A glutamate juts from a helix beside a patch of phenylalanine, valine and leucine, an acid at the edge of an oily surface with several arginines nearby. This is the site to be covered on holo-[acyl-carrier-protein] synthase from Heliobacteriaceae, and the binder is a nanobody. All structures and outcomes here come from computation, and none from experiment.

The target sequence: MDSMAVGCDIVEISRIREAAQRHPRFLRRVFSPAEIAECESRPNPWQSFAARFAAKEAVIKALPAGCSPALTEMEVLRDPAGKPQLFFTGAAAGLVEKSGWNGWSVSLSHDRDHAIATVIAWRTKREEAMRCDL

The starting nanobody: QVQLQESGGGLVQAGGSLRLSCAASGSISSFFLVGWYRQAPGKEREFVAAIFTGGGTLYADSVKGRFTISRDNAKNTVYLQMNSLKPEDTAVYYCAVIGARPDEDDYWGQGTQVTVSS

Backbone model:
């Protein structure tokens, strides 16, 4: 059927900061330990947190209805070249696999006040999916 | 101002189910986070579950697999389906809108009592 899906989300950076300040466990409930360490190493960590939150929301928008991976199990981390990559861990890996989407790309951006993320998902041809059934 | 009205609380035996509703006076699709919190007598208010604008959900570890948060944007209502209830789930449950606007206080409902008998 559809060979691609797209998700996009925009969030005010201050909303992420305020949620974290008002709710002591917010960051740990939304972000993995690896994401927290990476974001906190940045000069402006709130922009980094907000962009990754937007990416997680964008992933959910690209998934079929009723497919809701845990937020900490959708990791957005930079590769050695500094490019953001999506990783699905734990139960979310299985849930995303069942959705039929087996390729993912993400792009992040922000200005002073907002962060945006765009996610593209695609599936390989049916022939490759049938090989995975072996 | 955002107004929140909880309903659906009551008395239920352990192992039972309840569905809480939180009706909002504004469009819930514009709120960053709508959540459920609970407070047992003599304890601090604790997080239960939340749903974000884009549909992401969060759960406290103590309720994962038993509780499900959802929303109906047409009715401006957020739901908490509570299954396999335990006596330790007994509390007043509050609906809240967190960070409705920058620099704005959170909005809280009046709460609904949930009592789970053993």
């Amino acid at each position: 059927m559809d060979s691609m899906a797209v998700g996009c989300d925009i969030v005010e950076i201050s909303r992420i900061r305020e949620a974290a300040q008002r709710h002591p466990r917010f960051l740990r409930r939304v972000f993995s330990p690896a994401e927290i360490a990476e974001c906190e190493s940045r000069p402006n960590p709130w922009q980094s947190f907000a962009a990754r939150f937007a990416a997680k929301e964008a992933v959910i928008k690209a998934l079929p209805a009723g497919c809701s991976p845990a937020l900490t199990e959708m990791e957005v981390l930079r590769d050695p070249a500094g490019k953001p990559q999506l990783f699905f861990t734990g139960a979310a890996a299985g849930l995303v696999e069942k959705s039929g989407w087996n390729g993912w790309s993400v792009s992040l951006s922000h200005d002073r006040d907002h962060a945006i993320a765009t996610v593209i998902a695609w599936r390989t041809k049916r022939e490759e999916a049938m090989r995975c059934d072996l | 101002q955002v107004q929140l009205q909880e309903s659906g609380g009551g008395l239920v035996q352990a192992g039972g189910s309840l569905r809480l509703s939180c009706a909002a006076s504004g469009s819930i699709s514009s709120f960053f986070l709508v959540g459920w919190y609970r407070q047992a007598p003599g304890k601090e208010r604790e997080f239960v579950a939340a749903i974000f604008t884009g549909g992401g959900t969060l759960y406290a570890d103590s309720v994962k697999g038993r509780f499900t948060i959802s929303r109906d944007n047409a009715k401006n209502t957020v739901y908490l389906q509570m299954n396999s209830l335990k006596p330790e789930d007994t509390a007043v449950y509050y609906c809240a809108v967190i960070g409705a606007r920058p620099d704005e206080d959170d909005y809280w409902g009046q709460g609904t009592q949930v009592t789970v008998s053993s």

Residues are numbered sequentially along each chain, not by an antibody scheme. Each round makes one mutation in the running best, which at first is the starting nanobody.

Round 1 makes Leu58Ile in the binder's CDR2. The starting design has no reliable placement on the target, so Leu58 has no contacts to report. Relative to that design, Leu58Ile is predicted to favor complex formation strongly, and it becomes the running best. Ile58 lies against target Arg29, Val30 and Leu71. Isoleucine is as hydrophobic as leucine but branches closer to the backbone, so the gain probably comes from shape, perhaps with some stiffening of the local chain.

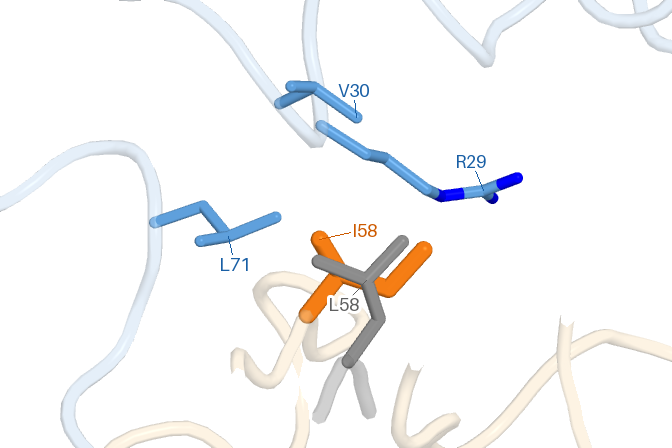
Leu58Ile with target Arg29, Val30 and Leu71, showing the old side chain in gray, the new one in orange and the target's residues in blue. Here and below, any dashes link polar atoms that lie close in one sampled model; the description keeps to bonds found in a majority of the models.

Round 2 makes Glu104Asp in CDR3, where the glutamate forms a salt bridge with target Arg15. The computed verdict is worse, and Glu104 stays. Asp104 only grazes target Arg22, although binder Pro102 gains contact with Glu18. The charge is unchanged, but a side chain one carbon shorter apparently cannot deliver it to Arg15.

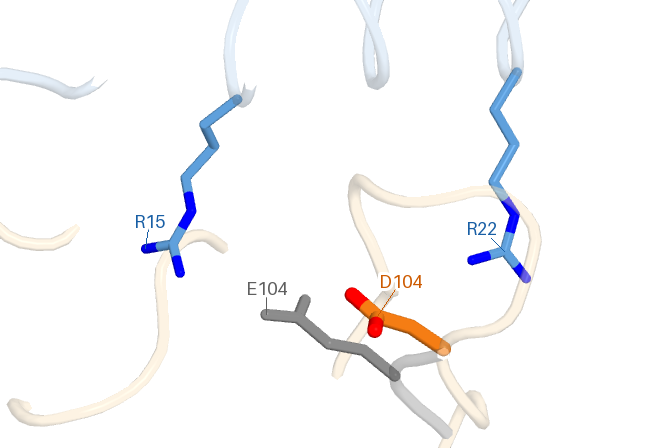
Glu104Asp with target Arg15 and Arg22.

Round 3 makes Phe52Tyr in CDR2. The phenylalanine nestles among target Phe26, Val30, Phe53 and Leu71. Under Phe52Tyr, predicted binding is far worse, and the mutation is dropped. The variant cannot be placed with confidence. Tyrosine adds only a hydroxyl, but in such a nonpolar pocket that group probably lacks both room and a partner to replace the water it sheds.

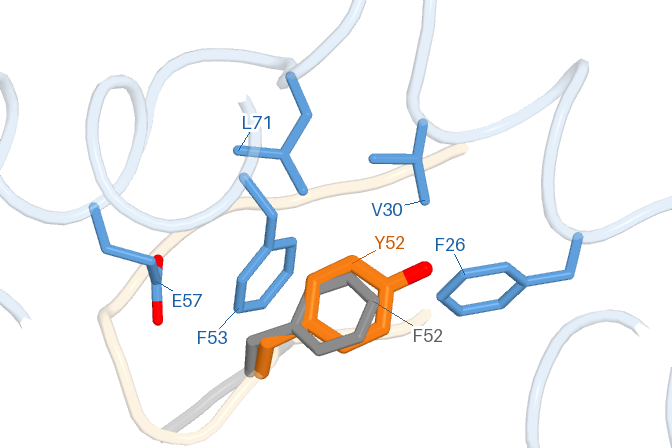
Phe52Tyr, laid onto the earlier design's pose, with target Phe26, Val30, Phe53, Glu57 and Leu71.

Round 4 makes Gly56Asn in CDR2, where the glycine's backbone hydrogen-bonds to target Glu57, the helix glutamate. Relative to the running best, Gly56Asn seems to disfavor the modelled complex strongly, so Gly56 remains. No dependable binding arrangement emerges. Having no side chain, glycine can bring its backbone very close to a partner, and asparagine may obstruct that approach.

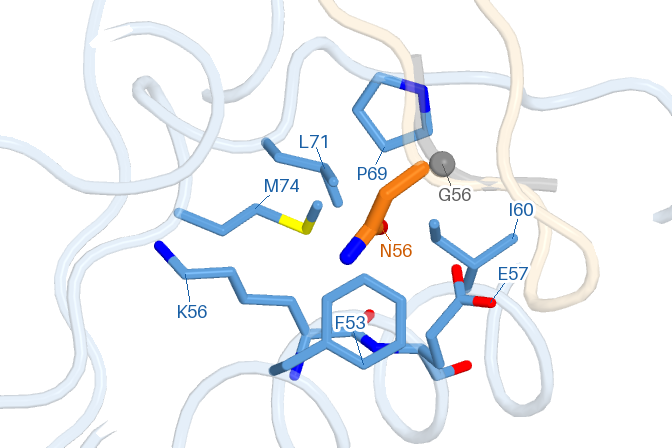
Gly56Asn, laid onto the earlier design's pose, with target residues including Phe53, Glu57, Ile60 and Leu71.

Round 5 makes Gly56Tyr, replacing the same backbone partner of target Glu57. Against the running best, the prediction comes out far worse, and the glycine is kept. Again the nanobody finds no clear position. An aromatic ring could in principle suit the nearby hydrophobic residues, but there is probably no space for one.

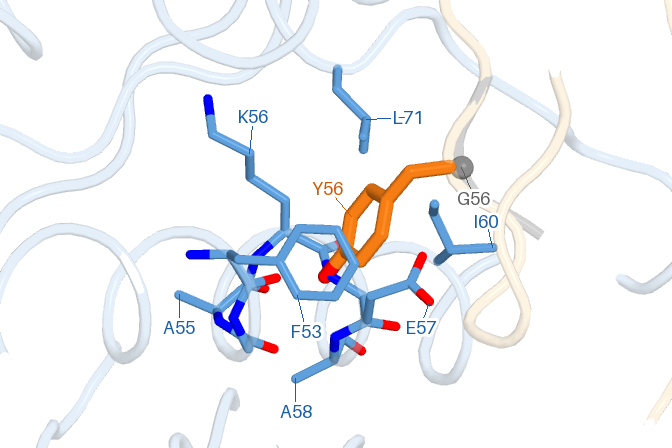
Gly56Tyr, laid onto the earlier design's pose, with target residues including Phe53, Lys56, Glu57 and Leu71.

Round 6 makes Ala100Arg in CDR3, where the alanine rests on target Arg15 and Ala19. With this mutation, binding is expected to be much poorer, and it is discarded. The model yields no trustworthy complex. A long, positive side chain plausibly both crowds the helix and repels Arg15.

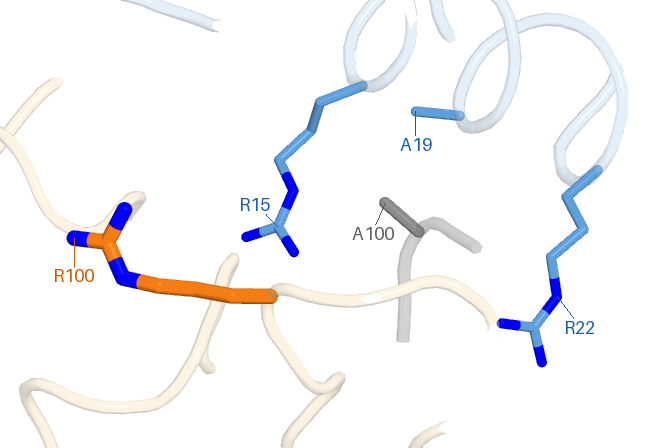
Ala100Arg, laid onto the earlier design's pose, with target Arg15, Ala19 and Arg22.

Round 7 makes Gly99Ser in CDR3, at a glycine whose backbone hydrogen-bonds to target Arg22. Compared with the running best, Gly99Ser is predicted to weigh heavily against complex formation, so Gly99 stays. The variant's placement is uncertain. Glycine can adopt backbone angles that strain other residues, and the loop may need that freedom here.

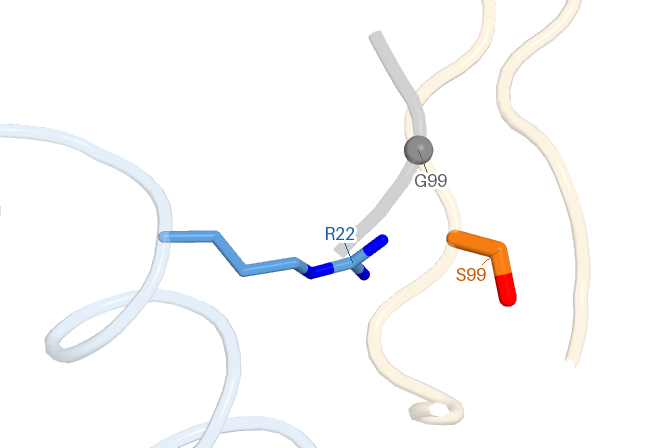
Gly99Ser with target Arg22.

Round 8 makes Gly56Asp, at the CDR2 glycine bonded to target Glu57. The computed result is far worse than the running best, which is unchanged. No convincing docking remains. Aspartate would set one acid beside another, but since neutral residues also fail here, the loss of glycine is the likelier common cause.

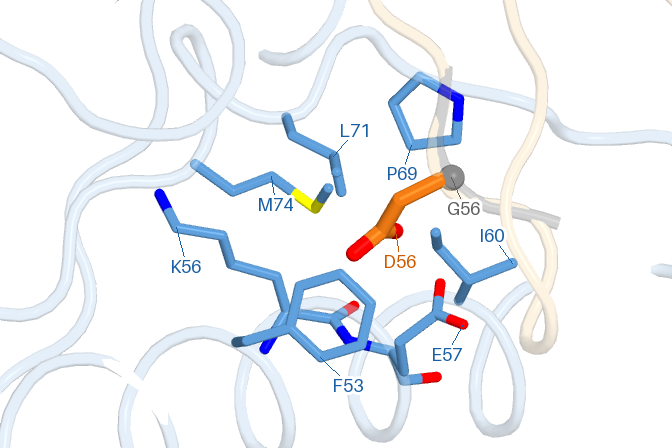
Gly56Asp, laid onto the earlier design's pose, with target residues including Lys56, Glu57, Ile60 and Leu71.

Round 9 makes Gly54Lys, at another CDR2 glycine that hydrogen-bonds to target Glu57 through its backbone. Under Gly54Lys, modelled binding is far worse, and the mutation is set aside. The complex no longer takes a well-defined form. Lysine complements glutamate in charge, but that presumably counts for little if its side chain disturbs the close backbone contact.

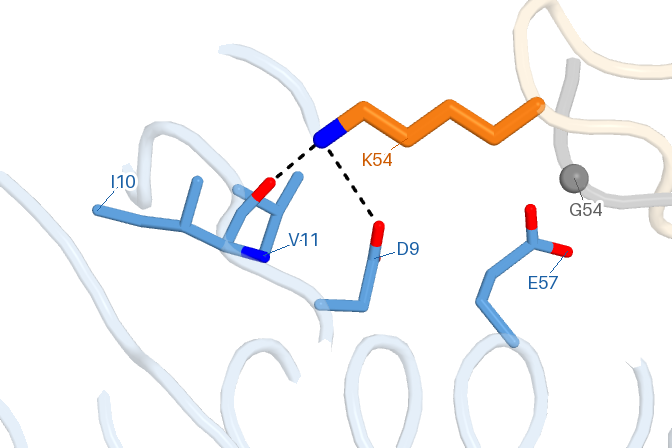
Gly54Lys with target Asp9, Ile10, Val11 and Glu57.

Round 10 makes Arg101Tyr in CDR3. The arginine forms salt bridges with target Glu12 and Glu18, leans on Glu18 and the like-charged Arg15, and hydrogen-bonds to Arg22 through its backbone. Relative to the running best, Arg101Tyr seems to leave predicted complex formation about the same, and Arg101 is retained. Tyr101 hydrogen-bonds to Glu12 and lies against Glu12 and Ser14. Binder Phe32 and Pro102 gain contacts with Ala19 and Glu18 respectively, while Ala100 leaves Ala19 and Glu104 loses its bridge to Arg15. New packing and relief from charge repulsion may roughly offset the lost salt bridges.

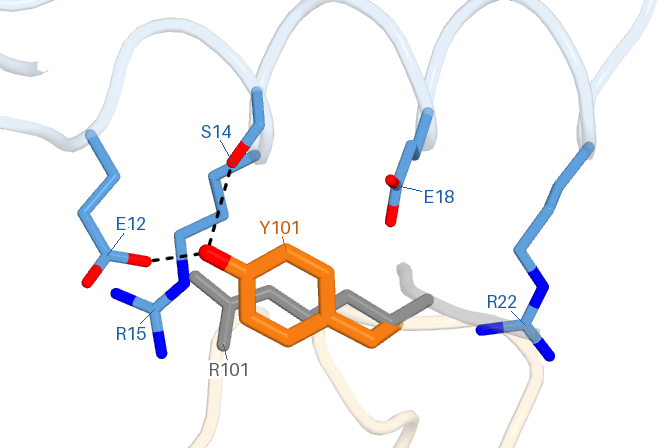
Arg101Tyr with target Glu12, Ser14, Arg15, Glu18 and Arg22.

Round 11 makes Gly56Val, again at the glycine whose backbone meets target Glu57. The prediction is far worse, and the running best stands. This variant also lacks a reliable placement. Amide, aromatic, acidic and aliphatic side chains all fail here, which suggests a limit set by space or backbone geometry.

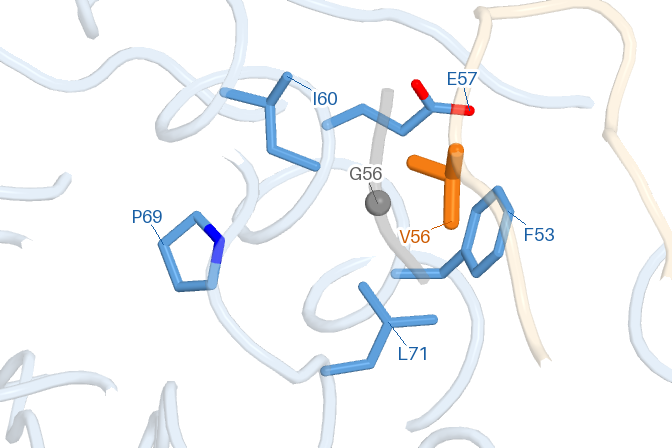
Gly56Val with target Phe53, Glu57, Ile60, Pro69 and Leu71.

Round 12 makes Gly55Asp in CDR2, where the glycine only brushes target Glu57, Ile60 and Ser68. With Gly55Asp, binding is predicted to be worse, so the glycine is kept. Asp55 brushes the same residues, and the contacts alone do not explain the decline. Negative charge near Glu57 or a less pliable loop could be responsible.

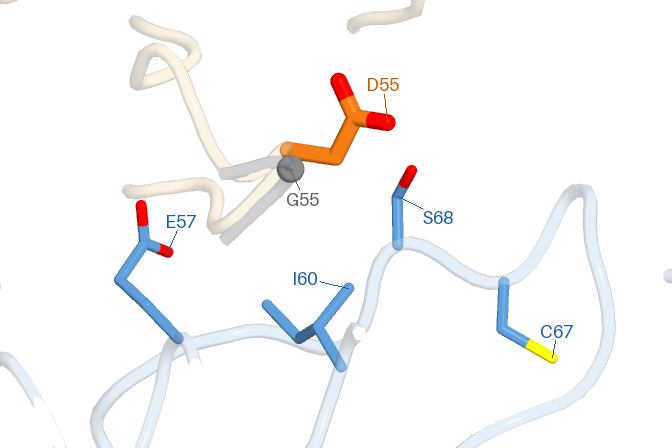
Gly55Asp with target Glu57, Ile60, Cys67 and Ser68.

Round 13 makes Pro102Ile in CDR3, where the proline makes glancing contact with target Glu18. Relative to the running best, Pro102Ile is predicted to favor complex formation, and it is carried forward alongside Leu58Ile. Ile102 sits against Arg15 and Glu18, and its backbone hydrogen-bonds to Glu12. Replacing proline frees a backbone NH, and isoleucine can cover the carbon stems of charged side chains. These gains apparently outweigh the contacts lost between binder Phe52, Gly99 and Ala100 and target Val30, Arg22 and Ala19, respectively.

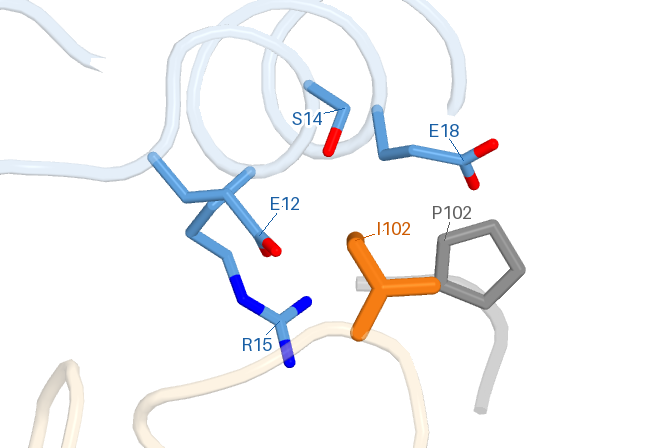
Pro102Ile with target Glu12, Ser14, Arg15 and Glu18, the old binder laid onto the new pose.

Round 14 makes Thr57Gln in CDR2. The threonine touches target Ser68, hydrogen-bonds to the backbone of Ser68, Pro69 and Ala70, and pairs backbone to backbone with Pro69 and Leu71. The computed outcome is roughly equivalent, and Thr57 stays. Gln57 keeps only the Ser68 contact and the Leu71 bond. Binder Phe52 regains Val30, and Gly99 bonds to Arg22 and His23. Meanwhile binder Phe32 leaves Phe53, Asp61 loses a salt bridge with Arg28, and Ile102 loses its bond to Glu12. The interface seems to trade contacts evenly, suggesting that the threonine's bonds are replaceable.

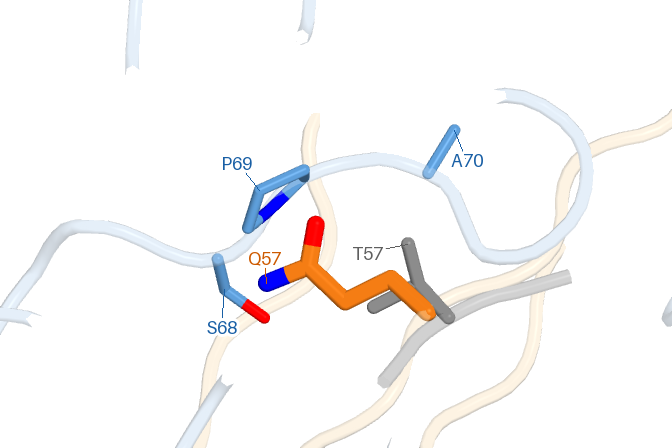
Thr57Gln with target Ser68, Pro69 and Ala70.

Round 15 makes Gly54His, at a glycine whose backbone still bonds to target Glu57. Under this mutation, expected binding is far worse, and Gly54 remains. The model cannot settle on a complex. Histidine and lysine differ greatly in shape yet fare alike, so this position probably has little room for a side chain.

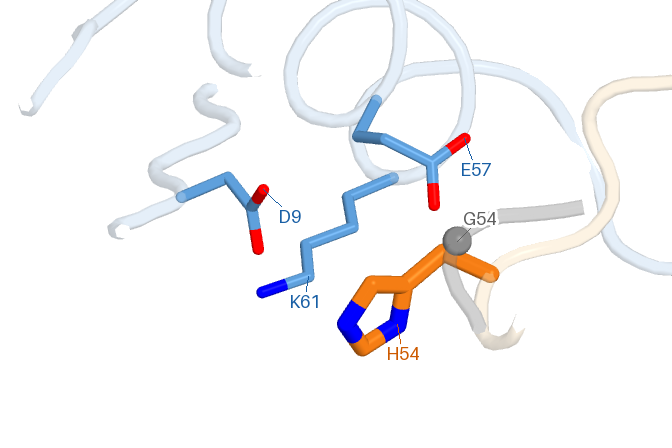
Gly54His with target Asp9, Glu57 and Lys61.

Round 16 makes Gly99Asn in CDR3, where the glycine's backbone now hydrogen-bonds to target Arg15. Relative to the running best, Gly99Asn appears to disfavor the computed complex strongly, and it is not kept. Asn99 preserves that bond, while binder Ile58 loses touch with Leu71. So small a change in contacts hardly explains the drop, though together with the serine result it suggests that the loop depends on glycine.

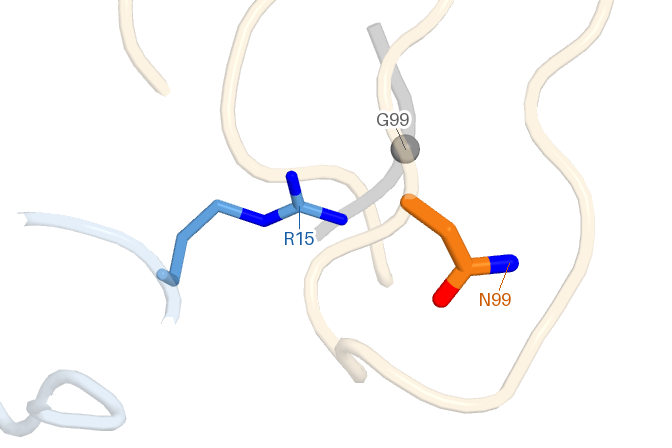
Gly99Asn with target Arg15.

Round 17 makes Thr53Ser in CDR2, where the threonine only skims target Glu57. The prediction is far better, and the variant becomes the running best. Ser53 also just skims Glu57, so its own contacts do not account for the gain. Elsewhere, binder Phe32 reaches Val11, the Tyr59 backbone bonds to Arg29, and Ile102 settles against Glu12, while Thr57 gives up its Ser68 contacts and its backbone pairing with Pro69. Removing a methyl group may let the loop, and with it the whole nanobody, seat differently.

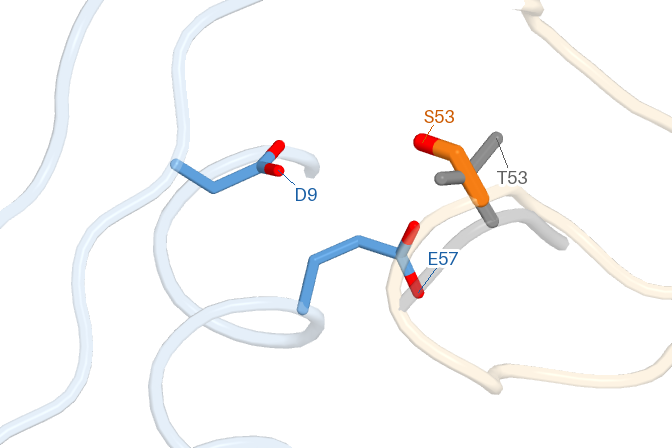
Thr53Ser with target Asp9 and Glu57.

Round 18 makes Ile58Glu in CDR2, where the isoleucine now rests on target Arg29. With Ile58Glu, predicted binding is far worse, and Ile58 is retained. No reliable arrangement is found, even though glutamate could in principle pair with arginine. Since leucine also serves poorly, the position seems to need isoleucine's shape as well as its nonpolar surface.

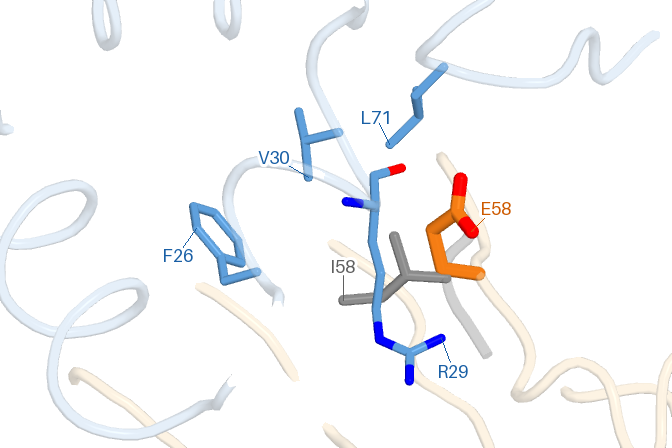
Ile58Glu with target Phe26, Arg29, Val30 and Leu71.

The best design overall is Leu58Ile + Pro102Ile + Thr53Ser. It is predicted to bind far better than the starting nanobody, and its interface is modelled with confidence.

Its sequence: QVQLQESGGGLVQAGGSLRLSCAASGSISSFFLVGWYRQAPGKEREFVAAIFSGGGTIYADSVKGRFTISRDNAKNTVYLQMNSLKPEDTAVYYCAVIGARIDEDDYWGQGTQVTVSS

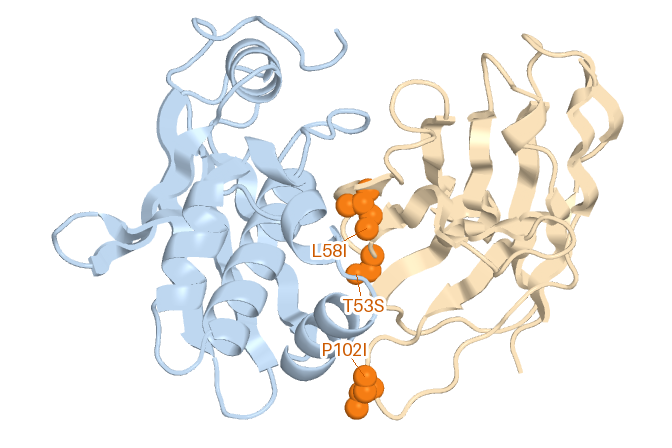
The whole final complex, with the target in pale blue, the binder in pale orange and the side chains that differ from the start as orange spheres.

For this target, the predictions favor a binder that pairs hydrophobic anchors with close backbone contact. Binder Phe52 fills the pocket of target Phe26, Val30, Phe53 and Leu71, where the added hydroxyl of tyrosine is best avoided. Binder Phe32 covers Val11, Arg15, Ile16 and Phe53, and framework Phe47 lies on Arg29, although neither is tested by mutation. Position 58 favors isoleucine against Arg29, which also bonds to the Tyr59 backbone.

Target Glu57 is met by the backbones of binder Gly54, Gly55 and Gly56, with Gly55 also bonding to Ser68. Every replacement tried in this stretch is predicted to hurt, including the oppositely charged lysine, and neighboring position 53 does better with serine than threonine.

In CDR3, the predictions favor glycine at 99, whose backbone bonds to target Arg15, and isoleucine over proline at 102, against Glu12 and Glu18. Arg15 also forms a salt bridge with binder Asp106. Alanine is preferred to arginine at 100 and glutamate to aspartate at 104, while positions 57 and 101 each tolerate the one alternative tried. Above all, the computed results argue against adding side chains to these glycines or trading a well-fitted hydrophobic residue for a hoped-for salt bridge.